Designing a minibinder against a folate-pathway pyrophosphokinase

The target is 2-amino-4-hydroxy-6-hydroxymethyldihydropteridine pyrophosphokinase from an unclassified Bacteroidota organism: MAEVYLLLGSNMGDRQRFLKEAARLLQEQAGRILERSSIYETEPWGFTSKDIFLNQVLLAETSLNPYELLKVIKAIETKLGRIGKNQRYIPRCIDIDILFYNDEVYFSDDLVIPHPRLHDRMFTLVPLNEIAPDYLHPILKKTIRELVNLCTDKLMVKKYLKNTATK

The starting design is a helical minibinder of 89 residues: SYKEILEEGYAKFFLLMIDLLFKEENGMGTEEEFQKAKKEILSKMMDFFESVGEGRLYNLAKAARDKKKVEMRDLQNVFNELYRLILSQ

Modelled complex:
């Protein structure tokens, strides 16, 4: 069994419902969810709620290898990205990213783990820091807490709902 | 320690490679610029491997750099071999 950190994101429709449905499908098809961060929202320059992402980090346990896990993730994204019968250029309702797979490194055309941008994005680091502040980045050799302190992303990230893990 | 020195170089190359990958995927340059950038990263890898006495990895990076057309996979191969060296420490 491998421990994986996953970043979920939604920026359209019922964003909380999409996060909840993605987590449910991940638990059915990828493995047991061990922990969940709060749901976070990035505060924009000037207010516009339609384009604002909600993000949540999950810790899951899986028997899938990283490539199998990626296939499951892409299938879930596709399933949830389809809204109604009109399938022309439907915007993505859900993004699911692999942040870490144990302390392993994969760097190929198909898969990059650790996620290549996690260390410079506060919308990733903040929820990850909530549940894994002392986790060591296997390449950069810095904890998530340290990466938060070093990050130059100036966008503010705040908790969206206190009771986001009602399951 | 020797392992820590390898890890510092590995982290530096990781950051250089992901920056280039992002620019290439988003069309933020010309093919000539991407070729130059790939060869520059491989040259930095060669300098690093020389400095730490890793002749095999130096030769691998040089062989990749000397190709007529360098692809991201060529950099990935050298990067992954450095990872394997680190794991063996």
């Amino acid at each position: 069994m491998a421990e994986v950190y996953l970043l979920l994101g939604s920026n359209m429709g019922d964003r909380q419902r999409f996060l909840k449905e993605a987590a449910r499908l991940l638990q059915e098809q990828a493995g047991r969810i061990l922990e969940r961060s709060s749901i976070y929202e990035t505060e924009p320059w000037g207010f516009t709620s339609k384009d604002i992402f909600l993000n949540q980090v999950l810790l899951a346990e899986t028997s899938l290898n990283p490539y199998e896990l990626l296939k499951v993730i892409k299938a879930i994204e596709t399933k949830l990205g389809r809204i109604g019968k009109n399938q022309r250029y439907i915007p993505r309702c859900i993004d699911i990213d692999i942040l870490f797979y144990n302390d392993e490194v994969y760097f190929s055309d198909d898969l990059v783990i650790p996620h290549p941008r996690l260390h410079d994005r506060m919308f990733t680091l903040v929820p990850l820091n909530e549940i894994a502040p002392d986790y060591l980045h296997p390449i950069l050799k810095k904890t998530i807490r340290e990466l938060v302190n070093l990050c130059t992303d100036k966008l503010m990230v705040k908790k969206y709902l206190k009771n986001t893990a009602t399951k | 320690s020797y392992k820590e020195i390898l890890e510092e170089g590995y982290a530096k190359f990781f950051l250089l490679m992901i920056d280039l990958l992002f620019k290439e995927e988003n069309g933020m340059g010309t093919e000539e610029e991407f070729q130059k950038a790939k060869k520059e990263i491989l040259s930095k890898m060669m300098d690093f491997f020389e400095s730490v006495g890793e002749g095999r990895l130096y030769n691998l990076a040089k062989a990749a750099r000397d190709k007529k057309k360098v692809e991201m996979r060529d950099l990935q191969n050298v990067f992954n071999e450095l990872y394997r060296l680190i794991l063996s420490q």

The site on the target includes strand residues Phe107 and Ser108, loop residues Val105, Asp109 and Pro116, and the helical His119, along with a further loop bearing Ile139, Leu140 and Lys141. It offers a largely nonpolar surface with some charged groups. The binder meets it with helix 1, which runs past Phe107, Pro116, His119 and the Ile139 loop, and helix 4, which lies along the stretch from Val105 to Asp109.

All structures and binding effects here come from computer modelling, with nothing measured. Each trial mutates the incumbent, meaning the best design so far, and is compared with it.

1. Q: What happens with F14L, in the binder's helix 1? A: The mutation is predicted to be strongly deleterious, and the starting design remains the incumbent. Binder Phe14 rests against target Ile139, whereas the leucine variant cannot be placed reliably on the target. Leucine is also hydrophobic, but it is smaller and lacks a flat ring, so this position may need more than nonpolar character alone.

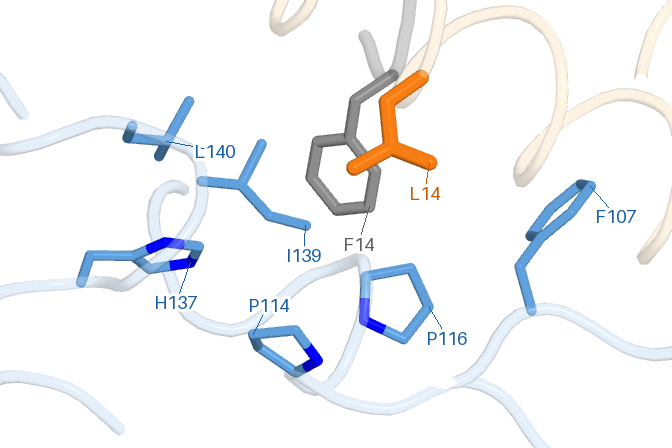
F14L near target Phe107, Pro116, Ile139 and Leu140, with the old side chain in gray, the new one in orange and target residues in blue. Here and below, any dashes link polar atoms that lie close in one sampled model; the text goes by what most predictions agree on, which may be fewer bonds.

2. Q: How does I18V, a turn further along helix 1, fare? A: Predicted binding is stronger, and this variant becomes the incumbent. Binder Ile18 lies against target Phe107 and Pro116, and Val18 keeps both partners with one carbon fewer. The shorter side chain may let the helix settle more comfortably against these rings, although the contacts alone do not explain the gain.

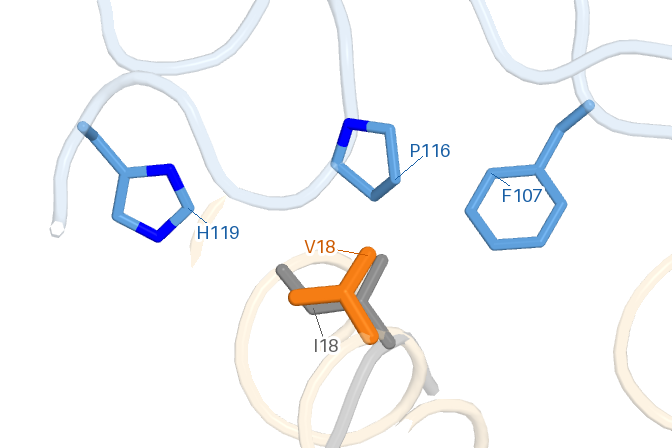
I18V with target Phe107, Pro116 and His119.

3. Q: What does L15R do in helix 1? A: It comes out behind in the prediction and is dropped. Binder Leu15 touches target His119 and Leu140, while Arg15 retains only Leu140. The aliphatic stem of arginine can stand in for part of a leucine, but its charged tip finds no salt bridge here. Losing His119 without compensation plausibly accounts for the decline.

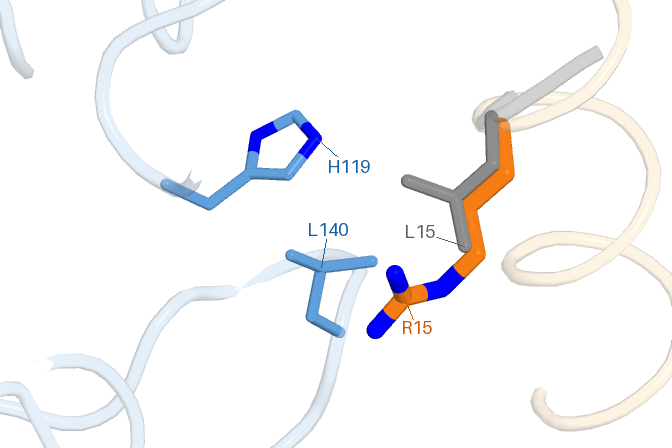
L15R with target His119 and Leu140.

4. Q: What follows from M17I/N59E, in helices 1 and 3? A: The pair is predicted to be beneficial, and both mutations enter the incumbent. Binder residue 17 meets target Phe107 as either methionine or isoleucine, and residue 59 has no lasting contact with the target in either form. Elsewhere, binder Phe14 loses a contact it has with Phe107 in the previous incumbent. A less flexible side chain at 17 could help, but the contacts give no clear reason, and neither mutation can be credited alone.

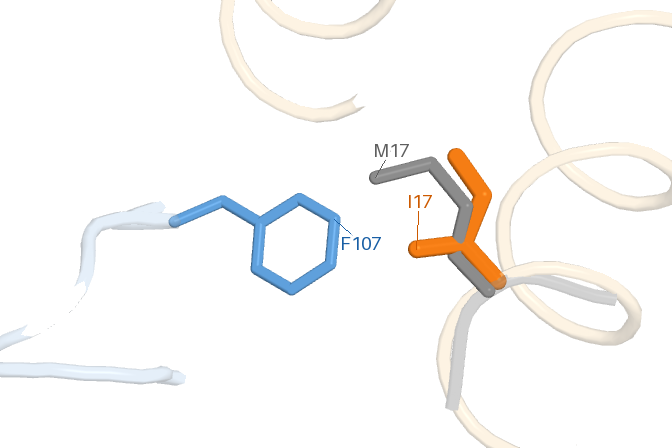
M17I with target Phe107.

5. Q: What is the effect of F14L/N80S, in helices 1 and 4? A: Predicted binding is much weaker, so the incumbent stays. In the incumbent, binder Phe14 contacts target Ile139 and Leu140, and binder Asn80 hydrogen-bonds to the backbone of target Phe107. The double mutant has no dependable modelled position on the target. Serine may be too short for that hydrogen bond, but F14L causes a similar collapse by itself in trial 1, so the cost of N80S remains unknown.

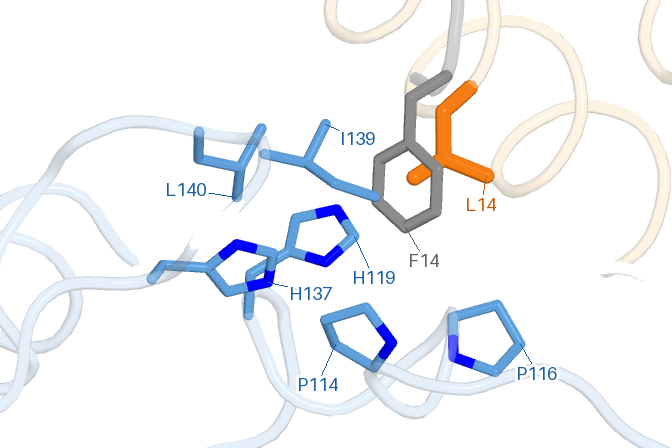
F14L with target Pro116, His119, Ile139 and Leu140.

6. Q: How does the design respond to L21M/Q76K, in helices 1 and 4? A: The combination is predicted to be advantageous and is carried forward. Binder Leu21 makes no consistent contact, whereas the longer Met21 reaches target Phe107. Binder Gln76 lies against Phe107 and Ser108; Lys76 keeps Phe107, gives up Ser108 and forms a salt bridge with target Asp109. Binder Phe14 also regains Phe107. Fuller coverage of that ring and the new charge pair are both possible contributors, and this trial cannot separate them.

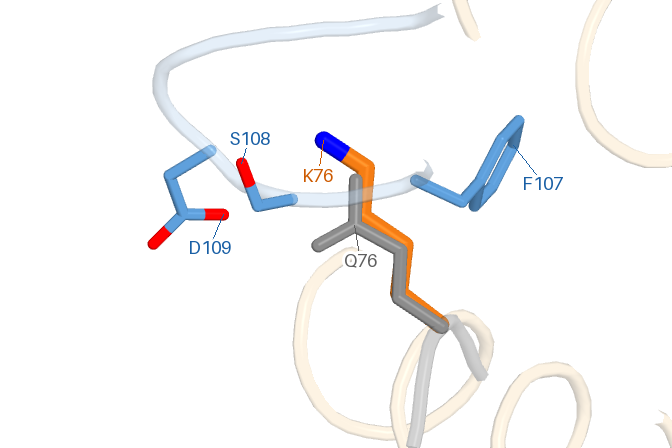
Q76K with target Phe107, Ser108 and Asp109.

7. Q: What about Y10W/L15W/I17L, all in helix 1? A: This set falls far behind in the prediction and is discarded. In the incumbent, binder Tyr10 meets target Ile139, Leu15 meets His119 and Leu140, and Ile17 meets Phe107. With the three replaced, no trustworthy arrangement of the complex emerges. Two bulky tryptophans may crowd the helix away from the target, though the change in branching at 17 could also matter.

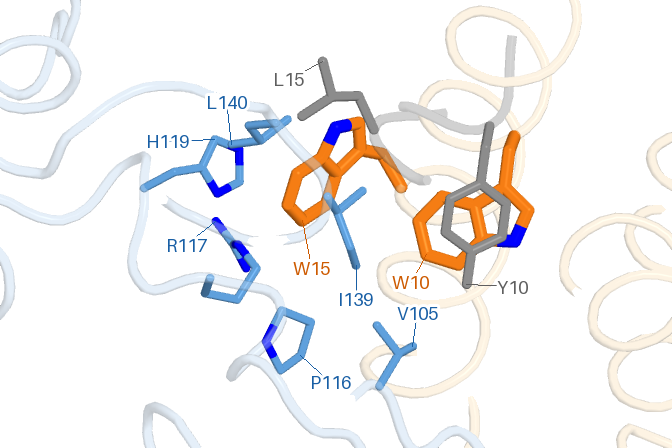
L15W and Y10W with target His119, Ile139 and Leu140.

8. Q: Where does Y10L/M45F/L60F, spread over helices 1, 2 and 3, leave the design? A: It comes out ahead in the prediction, and all three mutations join the incumbent. Binder Leu10 takes over the tyrosine's contact with target Ile139, pairing two aliphatic side chains. Residues 45 and 60 stay out of regular contact with the target, so any effect of theirs is probably indirect, perhaps through the packing of the binder's own helices. Binder Arg73 now nestles against target Asp109 and Lys76 against Ser108, while binder Asp19 comes close to the similarly charged target Asp120. The gain belongs to the set as a whole.

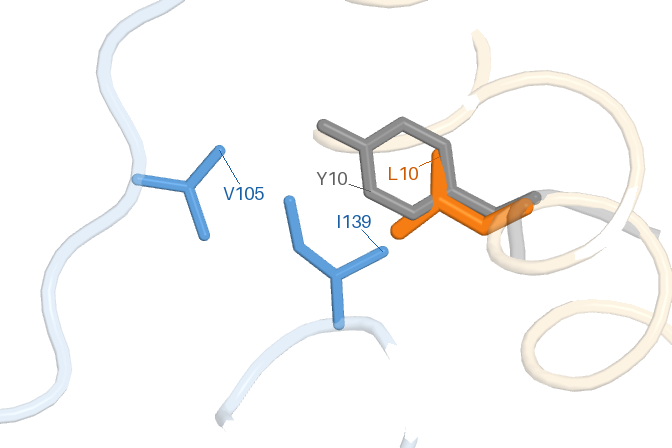
Y10L with target Val105 and Ile139.

9. Q: What results from F22H/K76N, in helices 1 and 4? A: The pair is predicted to be neutral, and the incumbent is kept. Binder His22 lies against target Arg117 much as Phe22 does. Asn76 retains target Phe107 but loses the lysine's contact and backbone hydrogen bond with Ser108, along with its salt bridge to Asp109. Meanwhile, binder Phe14 gains target His119 and His137, Met21 shifts from Phe107 to Val112, and Asp19 moves away from Asp120. These shifts may offset the losses, or the lysine's polar bonds may simply add little.

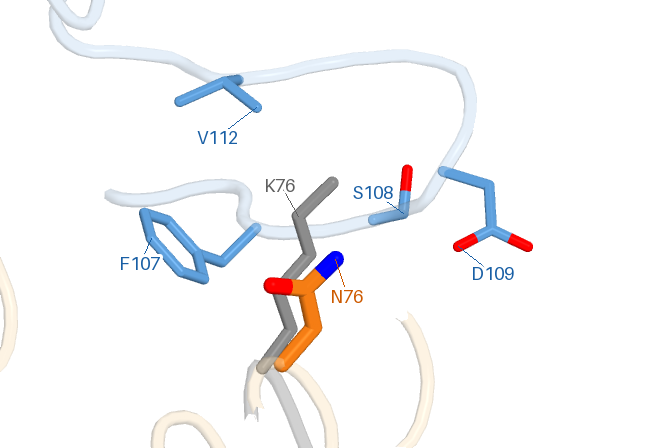
K76N with target Phe107, Ser108 and Asp109.

10. Q: How does E7Q/K76M, in helices 1 and 4, compare? A: Predicted binding is about the same, so neither mutation is adopted. Binder Gln7 still touches target Lys141 but lacks the glutamate's salt bridge. Met76 still covers target Phe107 and Ser108, without the hydrogen bond to Ser108 or the salt bridge to Asp109. Exposed charge pairs compete with water and often contribute little, which may be why preserving the side-chain packing is enough here.

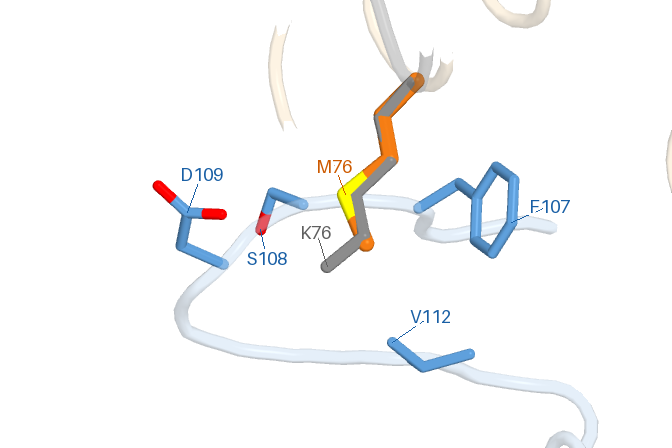
K76M with target Phe107, Ser108 and Asp109.

11. Q: What comes of M21I in helix 1 with R73F/F79I in helix 4? A: M21I/R73F/F79I is predicted to be severely damaging and is set aside. Binder Ile21 no longer holds the methionine's contact with target Phe107, and Phe73 only grazes Asp109, with which arginine forms a salt bridge. Binder Phe79 spans target Phe107 and Ile139, but Ile79 reaches only Phe107. Ile17 and Val18 lose Phe107 too, and neither a new contact from Phe14 to His137 nor the separation of Asp19 from Asp120 makes up for the losses. The nonpolar centre of the interface seems to loosen, though no single mutation can be blamed.

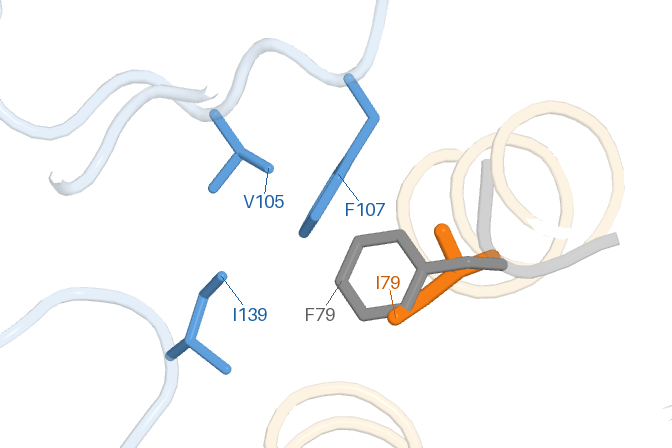
F79I with target Val105, Phe107 and Ile139.

12. Q: What does F14W/K76Y, in helices 1 and 4, bring? A: The pair is predicted to be tolerated, with no clear gain, and the incumbent stands. Binder Trp14 keeps target Phe107, Ile139 and Leu140 and extends to Pro116, His119 and His137. Tyr76 lies along Phe107, Ser108 and Asp109 without the lysine's polar bonds. Binder Met21 gains Pro116, but Leu10 loses Ile139 and Arg73 sits less snugly against Asp109; Asp19 also leaves Asp120. Set beside the leucine results, this suggests that position 14 suits an aromatic ring, although a wider footprint need not improve the prediction.

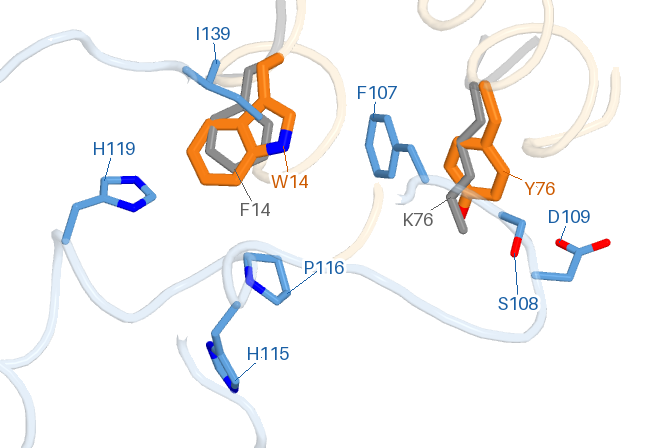
F14W and K76Y with target Phe107, Asp109, Pro116, His119 and Ile139.

13. Q: What happens with M21Q in helix 1? A: The prediction is essentially unchanged, and Met21 stays. Binder Gln21 does not maintain the methionine's contact with target Phe107, and Arg73 loses its close packing with Asp109. Since this single mutation is tolerated, the contact from 21 appears dispensable. Its loss alone is therefore unlikely to explain trial 11.

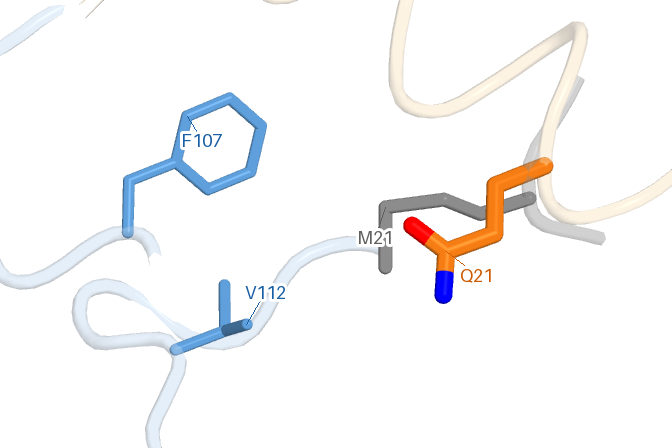
M21Q with target Phe107 and Val112.

14. Q: How does L10S/R73Y, in helices 1 and 4, turn out? A: It draws level with the incumbent in the prediction and is not kept. Binder Ser10 only brushes target Ile139, and Tyr73 scarcely reaches Asp109, giving up the arginine's salt bridge. Binder Phe14 loses Leu140, while Asp19 moves off Asp120. Neither original side chain seems essential. With an aromatic residue tolerated at 73, suspicion for trial 11 shifts toward F79I, although that mutation is not tested alone.

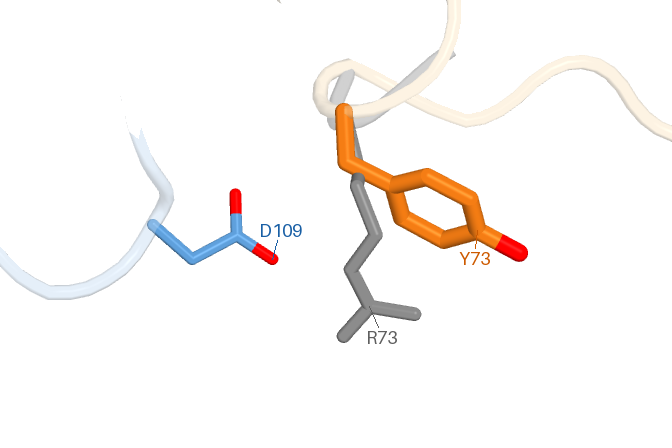
R73Y with target Asp109.

15. Q: What is the outcome of A11D/F79Y, in helices 1 and 4? A: Predicted binding is far weaker, and the incumbent is retained. Binder Ala11 sits against target Leu140, and Phe79 against Phe107 and Ile139, but the modelled position of the mutant is too uncertain to assign contacts. Aspartate would press a charge against a leucine, and tyrosine would add a hydroxyl among nonpolar groups. Either could carry a cost for shedding water, and their effects cannot be told apart.

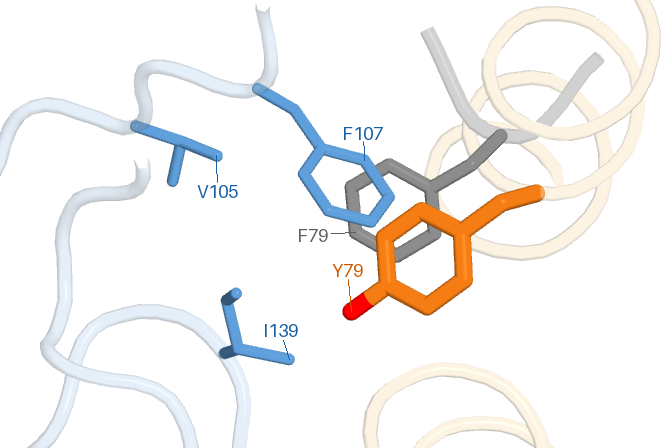
F79Y with target Val105, Phe107 and Ile139.

16. Q: What does F14L/F79Q, in helices 1 and 4, do? A: It is predicted to be highly deleterious, leaving the incumbent in place. Binder Phe14 and Phe79 both link target Phe107 to Ile139, and Phe14 also reaches Leu140. Without these rings, no convincing complex is predicted. A polar glutamine looks poorly matched to this surface, but F14L is already damaging alone, so the result says little about F79Q itself.

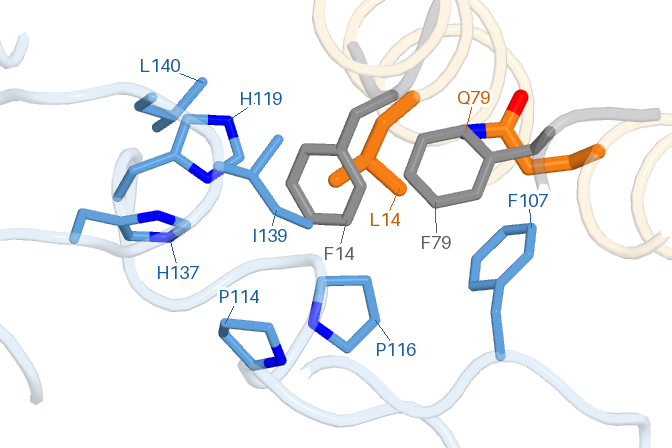
F14L and F79Q with target Phe107, Pro116, Ile139 and Leu140.

The best design overall comes from trial 8 and carries Y10L/M17I/I18V/L21M/M45F/N59E/L60F/Q76K. Its predicted binding is much stronger than that of the starting design, and its interface is modelled with confidence.

Its sequence is: SYKEILEEGLAKFFLLIVDLMFKEENGMGTEEEFQKAKKEILSKFMDFFESVGEGRLYEFAKAARDKKKVEMRDLKNVFNELYRLILSQ

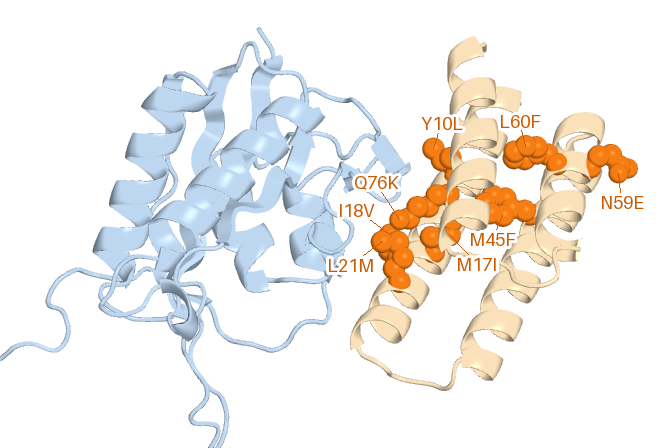
The final complex, with the target in pale blue, the binder in pale orange and the side chains that differ from the start as orange spheres.

For this target, the predictions favor a close nonpolar fit across Phe107, Pro116, Ile139 and Leu140. They call for an aromatic residue at binder position 14, with phenylalanine retained and tryptophan tolerated alongside K76Y. They prefer valine to isoleucine at 18, and leucine to arginine at 15. Phe79 also looks worth keeping, although every replacement there comes with other mutations. Ala11 against target Leu140, Ile17 against Phe107 and Asn80 bonded to the Phe107 backbone support this centre in the model, but their individual importance is unresolved.

The predictions leave more freedom at binder positions 7, 10, 21, 22, 73 and 76, and no single salt bridge to target Asp109 or Lys141 appears essential. They argue most clearly against leucine at 14 and, less strongly, arginine at 15. On evidence from combined mutations only, they also discourage paired tryptophans at 10 and 15, a charge at 11, and smaller or more polar side chains at 79.